# Designing a minibinder for a bacterial MmcQ/YjbR family DNA-binding protein

Target sequence: MPAPRRPATRQPTASMTELHRRKAHLAKICEAYPETVAHSPWENEHLSLEVARKRFGYYLYQHFGDDGRSGAVLKAVPLMQEMLVETDPDRFWVPAFVGRHGWIGIRFDLEEPNWDEIADFVRDAWILTAPKKLRRALESGGTRS

Starting binder: MTEEEKKKLKKKLERRIEYGKIMVLPPLIAYIESGGKRSKKDREELKEDVERLLEIVKEYFEA

In silico complex, binder last:
Amino acid sequence: MPAPRRPATRQPTASMTELHRRKAHLAKICEAYPETVAHSPWENEHLSLEVARKRFGYYLYQHFGDDGRSGAVLKAVPLMQEMLVETDPDRFWVPAFVGRHGWIGIRFDLEEPNWDEIADFVRDAWILTAPKKLRRALESGGTRS
Amino acid sequence: MTEEEKKKLKKKLERRIEYGKIMVLPPLIAYIESGGKRSKKDREELKEDVERLLEIVKEYFEA
Repeated sequence: MPAPRRPATRQPTASMTELHRRKAHLAKICEAYPETVAHSPWENEHLSLEVARKRFGYYLYQHFGDDGRSGAVLKAVPLMQEMLVETDPDRFWVPAFVGRHGWIGIRFDLEEPNWDEIADFVRDAWILTAPKKLRRALESGGTRS
Repeated sequence: MTEEEKKKLKKKLERRIEYGKIMVLPPLIAYIESGGKRSKKDREELKEDVERLLEIVKEYFEA
């Protein structure tokens, strides 16, 4: 019998109101970090996620591509993109351009995201991008539990 | 290539160019405004992205 085929890409199911709420939630997660902003230099619904003026992510609202996805695009640790897309191709995709450099796309236009998971992705992206001084400051401010 | 196939190709290229407007142009502008202050790795990735965007734009003009 042939191996099971991966399912076709799911169509967006989230409402516009849900997408705006999820965008705001992502922005709050990002802006909890030092010198980190979520803003739209394009004056539209997209966000640029930056630490110390270096971009580590995007929020893309009904972004272009084959199906008009909405979601986060984040810098990712090595090999993470391949693993995520293999494991859950409905939620994760390889974005244009930055995807060739290992960045991961995460659908926000399906079910409610797991916000603990998103916070972990944001943390990884932030650590990969933030100046060493800021990383050290964050590590020194954190207490072991 | 049929008229319908040509139209679909042109729309596909337009969507890819919109990705470039969001992902490539702003980092390129920031790179220039900083006076070219980026790591070798970041600079090489940006160059690759710019070159790919130009290839897509060339295809669009020919479609």

All structures and binding effects here are model predictions, and experiments might show something different.

## Polar residues on the two helices

Problem: What does R15Q+E45T, one replacement in each binder helix, do?

Solution: It is predicted to destabilize the complex greatly. R15 lay against target F64 and G65, and E45 against target H101. Both become shorter and uncharged, but with no reliable pose, neither can be singled out.

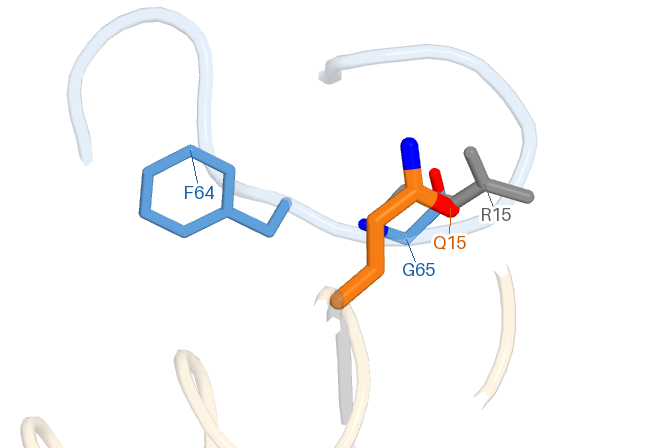
R15Q overlaid on the earlier pose near target F64 and G65, with the old side chain gray, the new one orange and target residues blue. These views use one predicted model apiece and draw its polar contacts as dashes; the description keeps to bonds found in a majority of the models.

Problem: How does E45D+E48N, in helix 2, fare?

Solution: A much weaker binder is expected, and its placement is uncertain. Shortening E45 may withdraw it from target H101, while neutral N48 cannot keep E48's salt bridge to target R100.

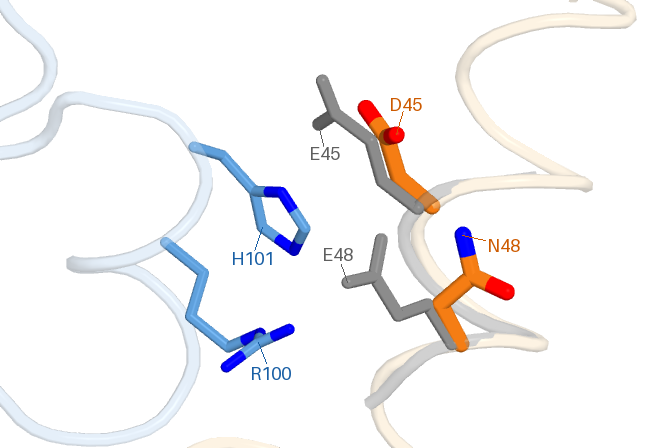
E45D+E48N overlaid on the earlier pose, beside target R100 and H101.

## Around the target's aromatic patch

Problem: What follows from M23F in helix 1 together with R52D in helix 2?

Solution: The pair is predicted to stabilize the complex greatly, giving the best design so far. F23 keeps methionine's contacts with target Y58, F97 and V98 and adds L60, V73, P95 and A96. D52 turns a like-charge encounter with target R100 into a salt bridge. Fuller packing and matched charge may both contribute, although binder R15 loses its contacts.

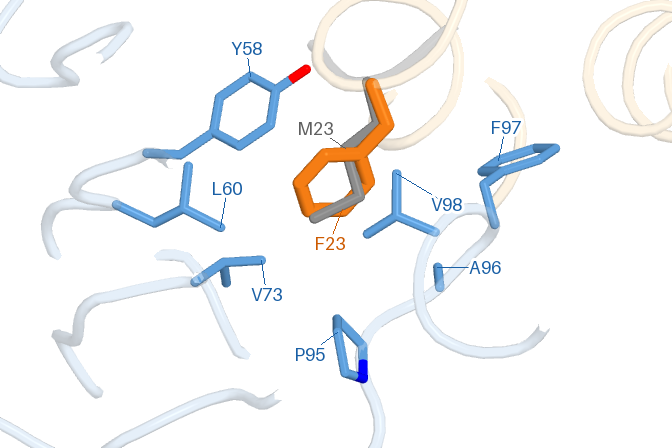
M23F among target Y58, L60, V73, P95, A96, F97 and V98.

Problem: What is the effect of Y19R+I22D+F23T+I56M?

Solution: Expect a far weaker binder, with no dependable pose. Binder I22 touched target W42, Y58, L60 and H63. Placing a charge there and shrinking F23 probably spoils the hydrophobic core, while the other replacements alter neighbors of target F97.

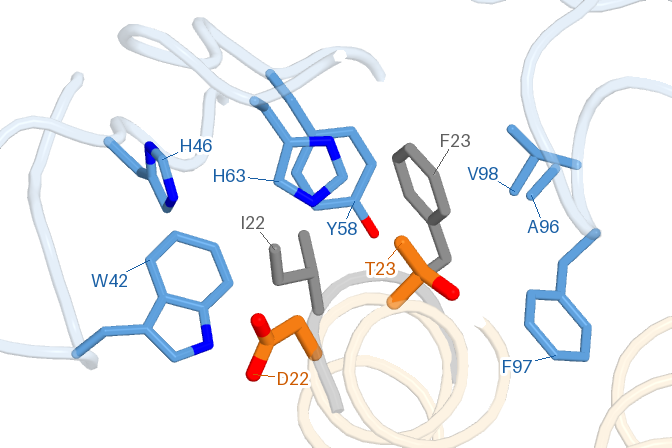
F23T and I22D overlaid on the earlier pose, near target W42, Y58, F97 and V98.

Problem: How does Y19V+A30M, in helix 1, compare?

Solution: Substantial destabilization is predicted. V19 retains target F97 but gives up tyrosine's contacts with H63 and A96, and binder F23 loses target P95. M30 reaches target R53, apparently without compensating.

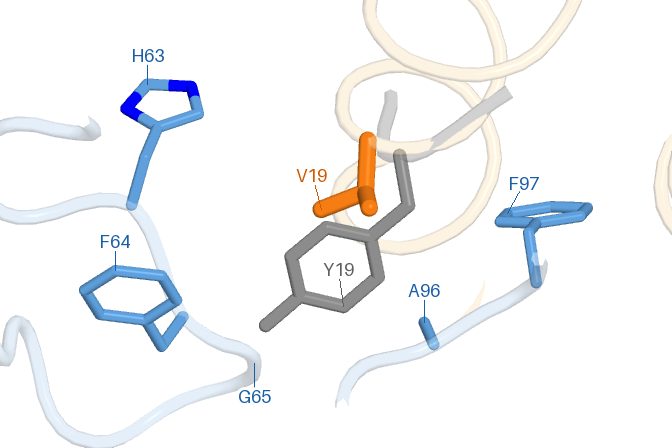
Y19V beside target H63, A96 and F97.

Problem: What happens with V24E+P27S, also in helix 1?

Solution: This variant is expected to be a much weaker binder. V24 rested on target F97 and P27 on target R55. No trustworthy pose emerges, but a carboxylate is plausibly a poor partner for the phenylalanine ring.

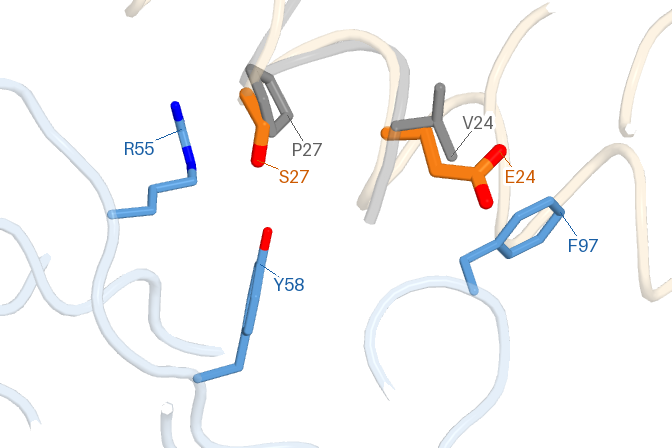
V24E+P27S overlaid on the earlier pose, near target R55, Y58 and F97.

Problem: What does G20W+P27S do?

Solution: It is predicted to destabilize the complex severely, leaving the pose unresolved. G20 only grazed target F97, and tryptophan may not fit there. P27S, which removes the proline ring beside target R55, recurs here but is never tested alone.

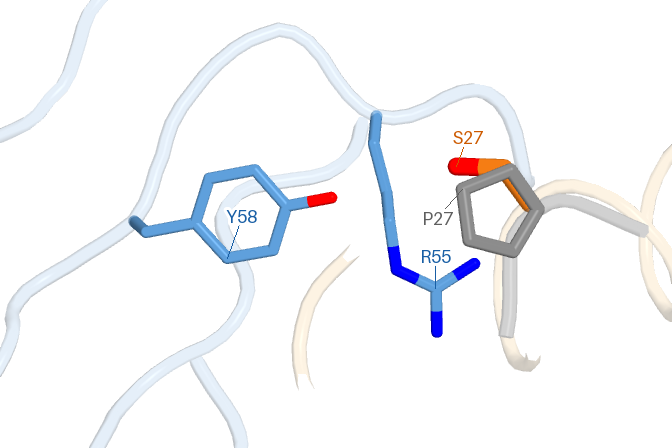
P27S overlaid on the earlier pose, near target R55 and Y58.

Problem: How does V24K+E48L+L53G+I56R, spanning both helices, fare?

Solution: A far weaker binder is expected, without a credible pose. V24, L53 and I56, all hydrophobic neighbors of target F97, become charged or lose their side chain. L48 also cannot pair with target R100.

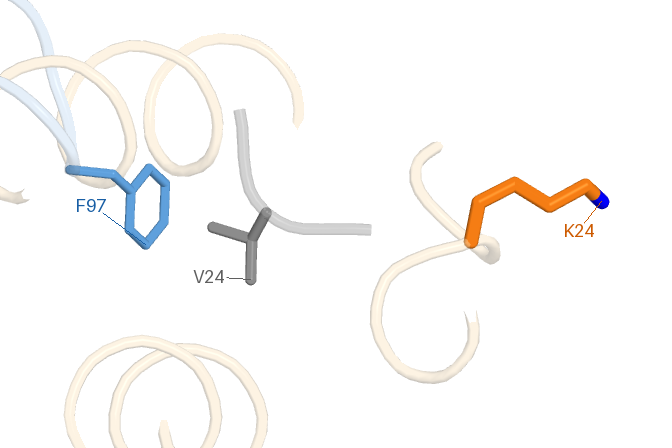
V24K overlaid on the earlier pose, beside target F97.

## Along helix 1 and beyond

Problem: What comes of I22V+P26D?

Solution: The variant is predicted to destabilize the complex. V22 gains target F64 and a backbone hydrogen bond to Y58 but loses W42, L60 and H63, while binder F23 loses target P95. D26 stays against target W42, hydrogen-bonds to it and forms a salt bridge with R55. These polar gains apparently cannot repay the lost packing.

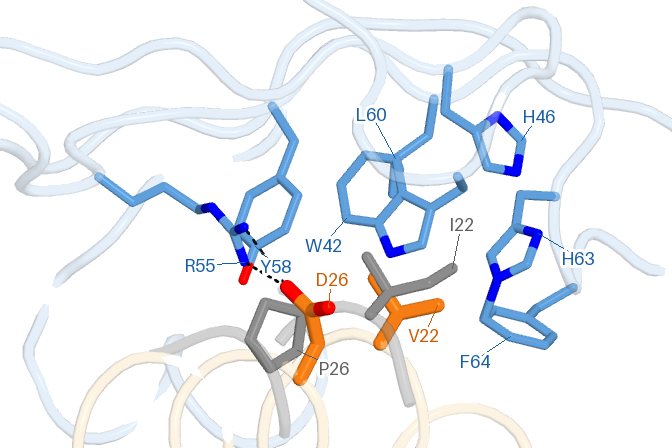
I22V+P26D near target W42, R55, Y58, L60 and H63.

Problem: What results from Y19E+G20K+F23R+E48R?

Solution: Major destabilization is predicted, and the binder cannot be placed with confidence. Three new charges sit around target F97, one replacing the well-packed F23. R48 would probably repel target R100, which E48 attracted.

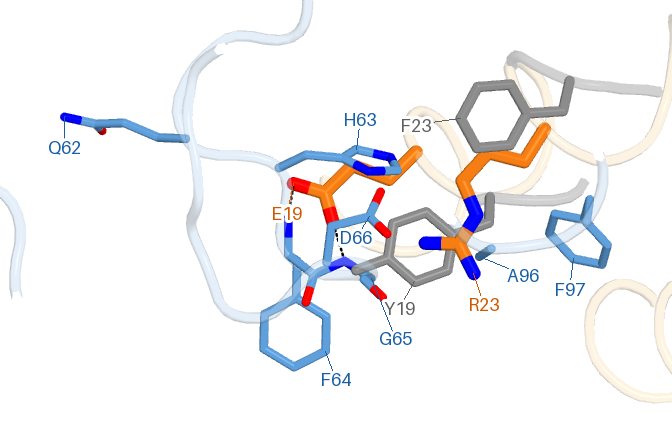
F23R and Y19E near target H63, F64, A96 and F97.

Problem: How does I22L+F23M+R38Y+E45D, which includes the binder's loop, compare?

Solution: It is expected to be a much weaker binder. M23 loses target L60, P95 and A96, and L22 loses L60 and H63 while gaining H46. D45 preserves the contacts with target H101, and Y38 finds no lasting partner. Thinner core packing is the likeliest cause.

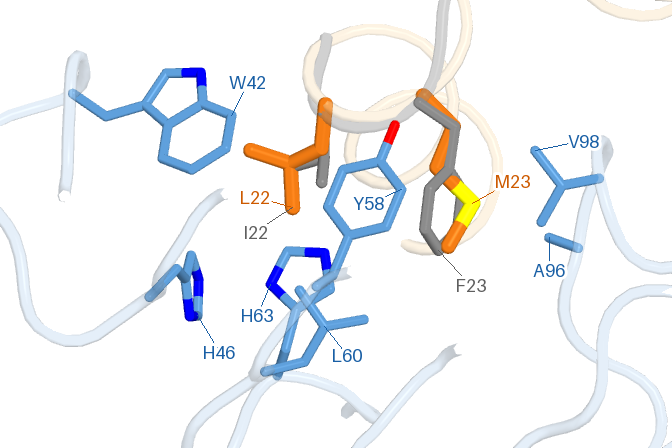
F23M and I22L among target W42, H46, Y58, L60 and V98.

## The target's loops and the edges of the site

Problem: What does R15K+Y19S, in helix 1, do?

Solution: It is predicted to stabilize the complex and becomes the best design so far. R15 had only brushed target G65, whereas K15 lies against F64 and forms a salt bridge with D67. S19 loses target H63 and A96 but keeps F97 and hydrogen-bonds to the G65 backbone, which valine's side chain could not do. Binder D49 also pairs with target R100. The new polar links may explain the gain.

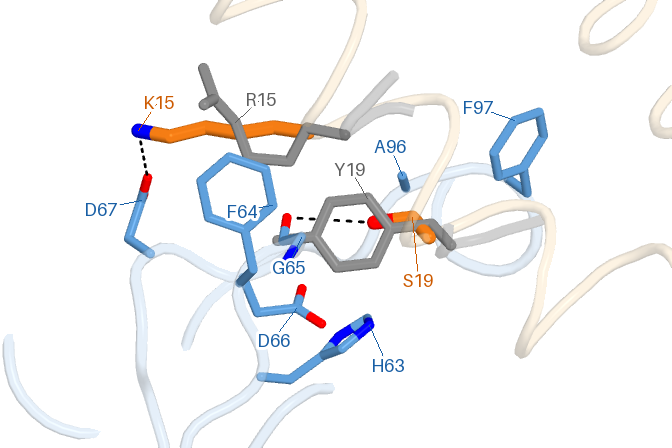
Y19S and R15K beside target F64, G65, D67 and F97.

Problem: What follows from R16L+G20L+D49Y+D52E?

Solution: Expect a far weaker binder, in a shifted pose. Y49 loses aspartate's hydrogen bond to target H101 and salt bridge to R100, though E52 pairs with R100. L16 meets target F64, and L20 has no stable contact. Binder K15 and S19 trade their links to target D67 and G65 for other hydrogen bonds, perhaps less useful ones.

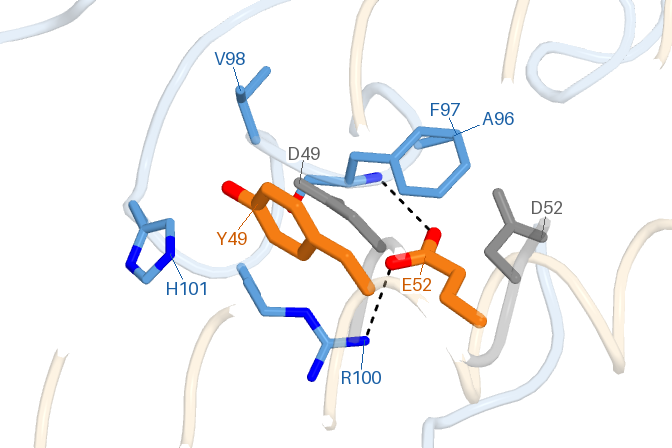
D49Y and D52E near target F97, R100 and H101, with the old binder overlaid on the new pose.

Problem: How does K15W+A30E+D49S+D52G fare?

Solution: Strong destabilization is predicted. W15 touches target G65 and D66 but cannot keep the salt bridge to D67. The small S49 and G52 hardly reach the target, abandoning R100, and binder S19 loses its bond to target G65. Together these losses seem to outweigh E30's new salt bridge with target R55.

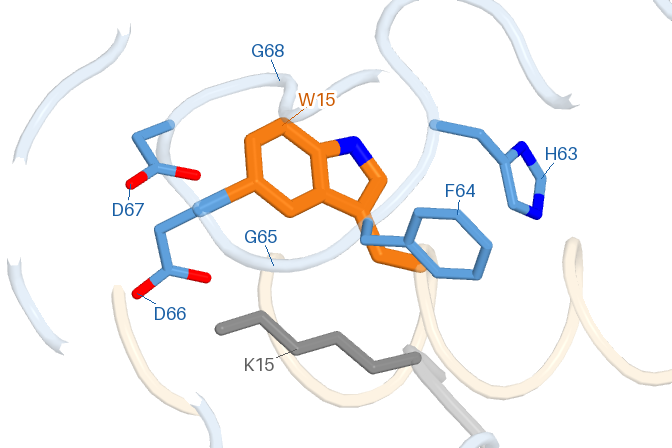
K15W beside target F64, G65, D66 and D67.

Problem: What is the effect of K12E+A30D+R38W+I56V?

Solution: A stronger binder is expected, and this is now the best design so far. D30 forms a salt bridge with target R55, which alanine scarcely reached, and binder P27 settles against that arginine. E12 and V56 make no persistent contact, and W38 only skims target K54. The R55 contacts are a plausible but unisolated cause, and the gain comes despite losing I56's contact with target F97 and D49's salt bridge to target R100.

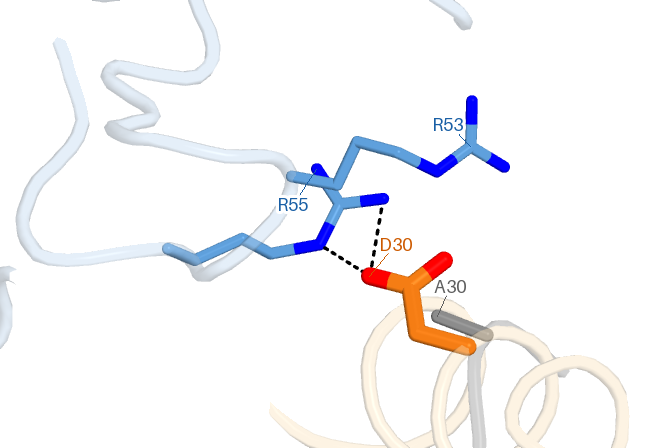
A30D beside target R53 and R55.

Problem: What happens with K21Q+P27Y, in helix 1?

Solution: The pair is predicted to destabilize the complex considerably. Q21, like lysine, only grazes target W42. Y27 keeps target R55, hydrogen-bonds to its backbone and adds W103, while binder I22 and E48 lose packing on target H46 and R100, respectively. The contacts do not clearly explain so large a drop.

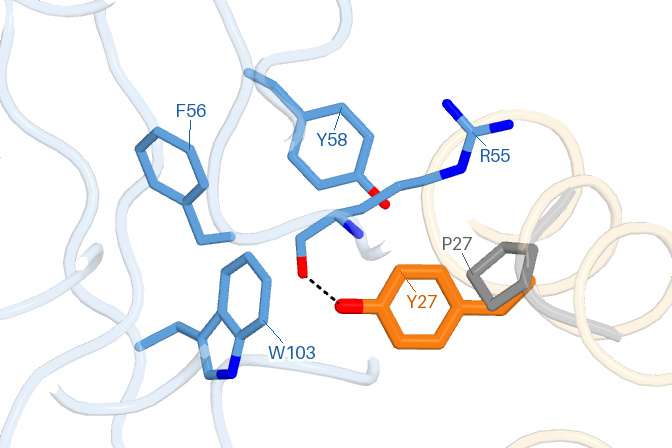
P27Y near target R55, F56, Y58 and W103.

Problem: How does E18A+K21G+F23Q+E48F compare?

Solution: It is expected to be a much weaker binder. Q23 hydrogen-bonds to the backbone of target V98 but loses L60, V73 and P95, and F48 forfeits the salt bridge to target R100. Both losses probably matter. A18 still touches target F64, and G21 remains marginal.

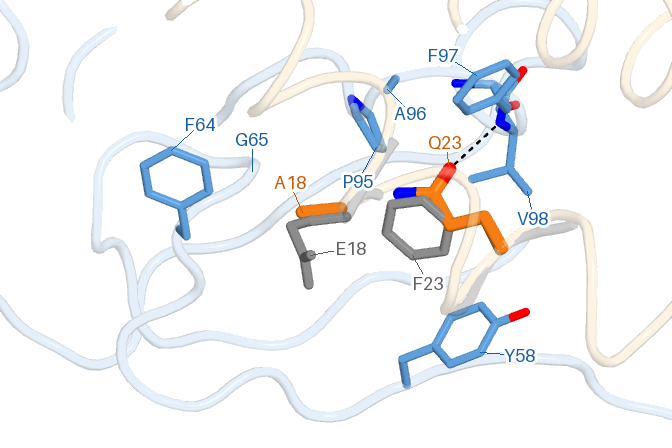
F23Q and E18A near target Y58, F64, P95 and V98.

## What this target wants

The overall best design carries K12E+R15K+Y19S+M23F+A30D+R38W+R52D+I56V. It is expected to be a much stronger binder than the start, with a confidently modelled interface.

Final binder: MTEEEKKKLKKELEKRIESGKIFVLPPLIDYIESGGKWSKKDREELKEDVEDLLEVVKEYFEA

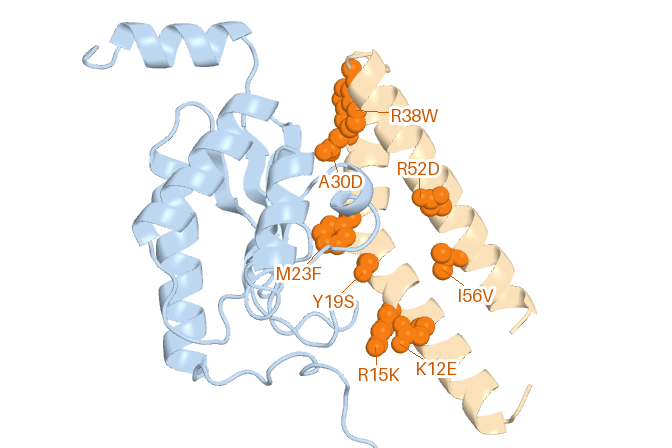
The final complex, with the target pale blue, the binder pale orange and side chains that differ from the start as orange spheres.

Every variant combines replacements, so individual preferences are inferred. The predictions favor a hydrophobic center: binder F23 against target Y58, L60, V73, P95 and V98, binder I22 against target W42, H46, Y58 and H63, and binder V24 and L53 against target F97. The binder's compact P26 and P27 rest on target W42 and R55.

Around that center, they favor complementary polar groups. Binder K15 pairs with target D67, and the small hydroxyl of binder S19 bonds to the target G65 backbone. Binder acids D30 and D42 meet target R55 and K54, E48 and D52 meet target R100, and E45 and D49 meet target H101.

The predictions disfavor charged or smaller residues in the center, bulk at binder positions 20 and 27, and removing the acids facing target R100. An added salt bridge or hydrogen bond is unlikely to make up for lost core packing.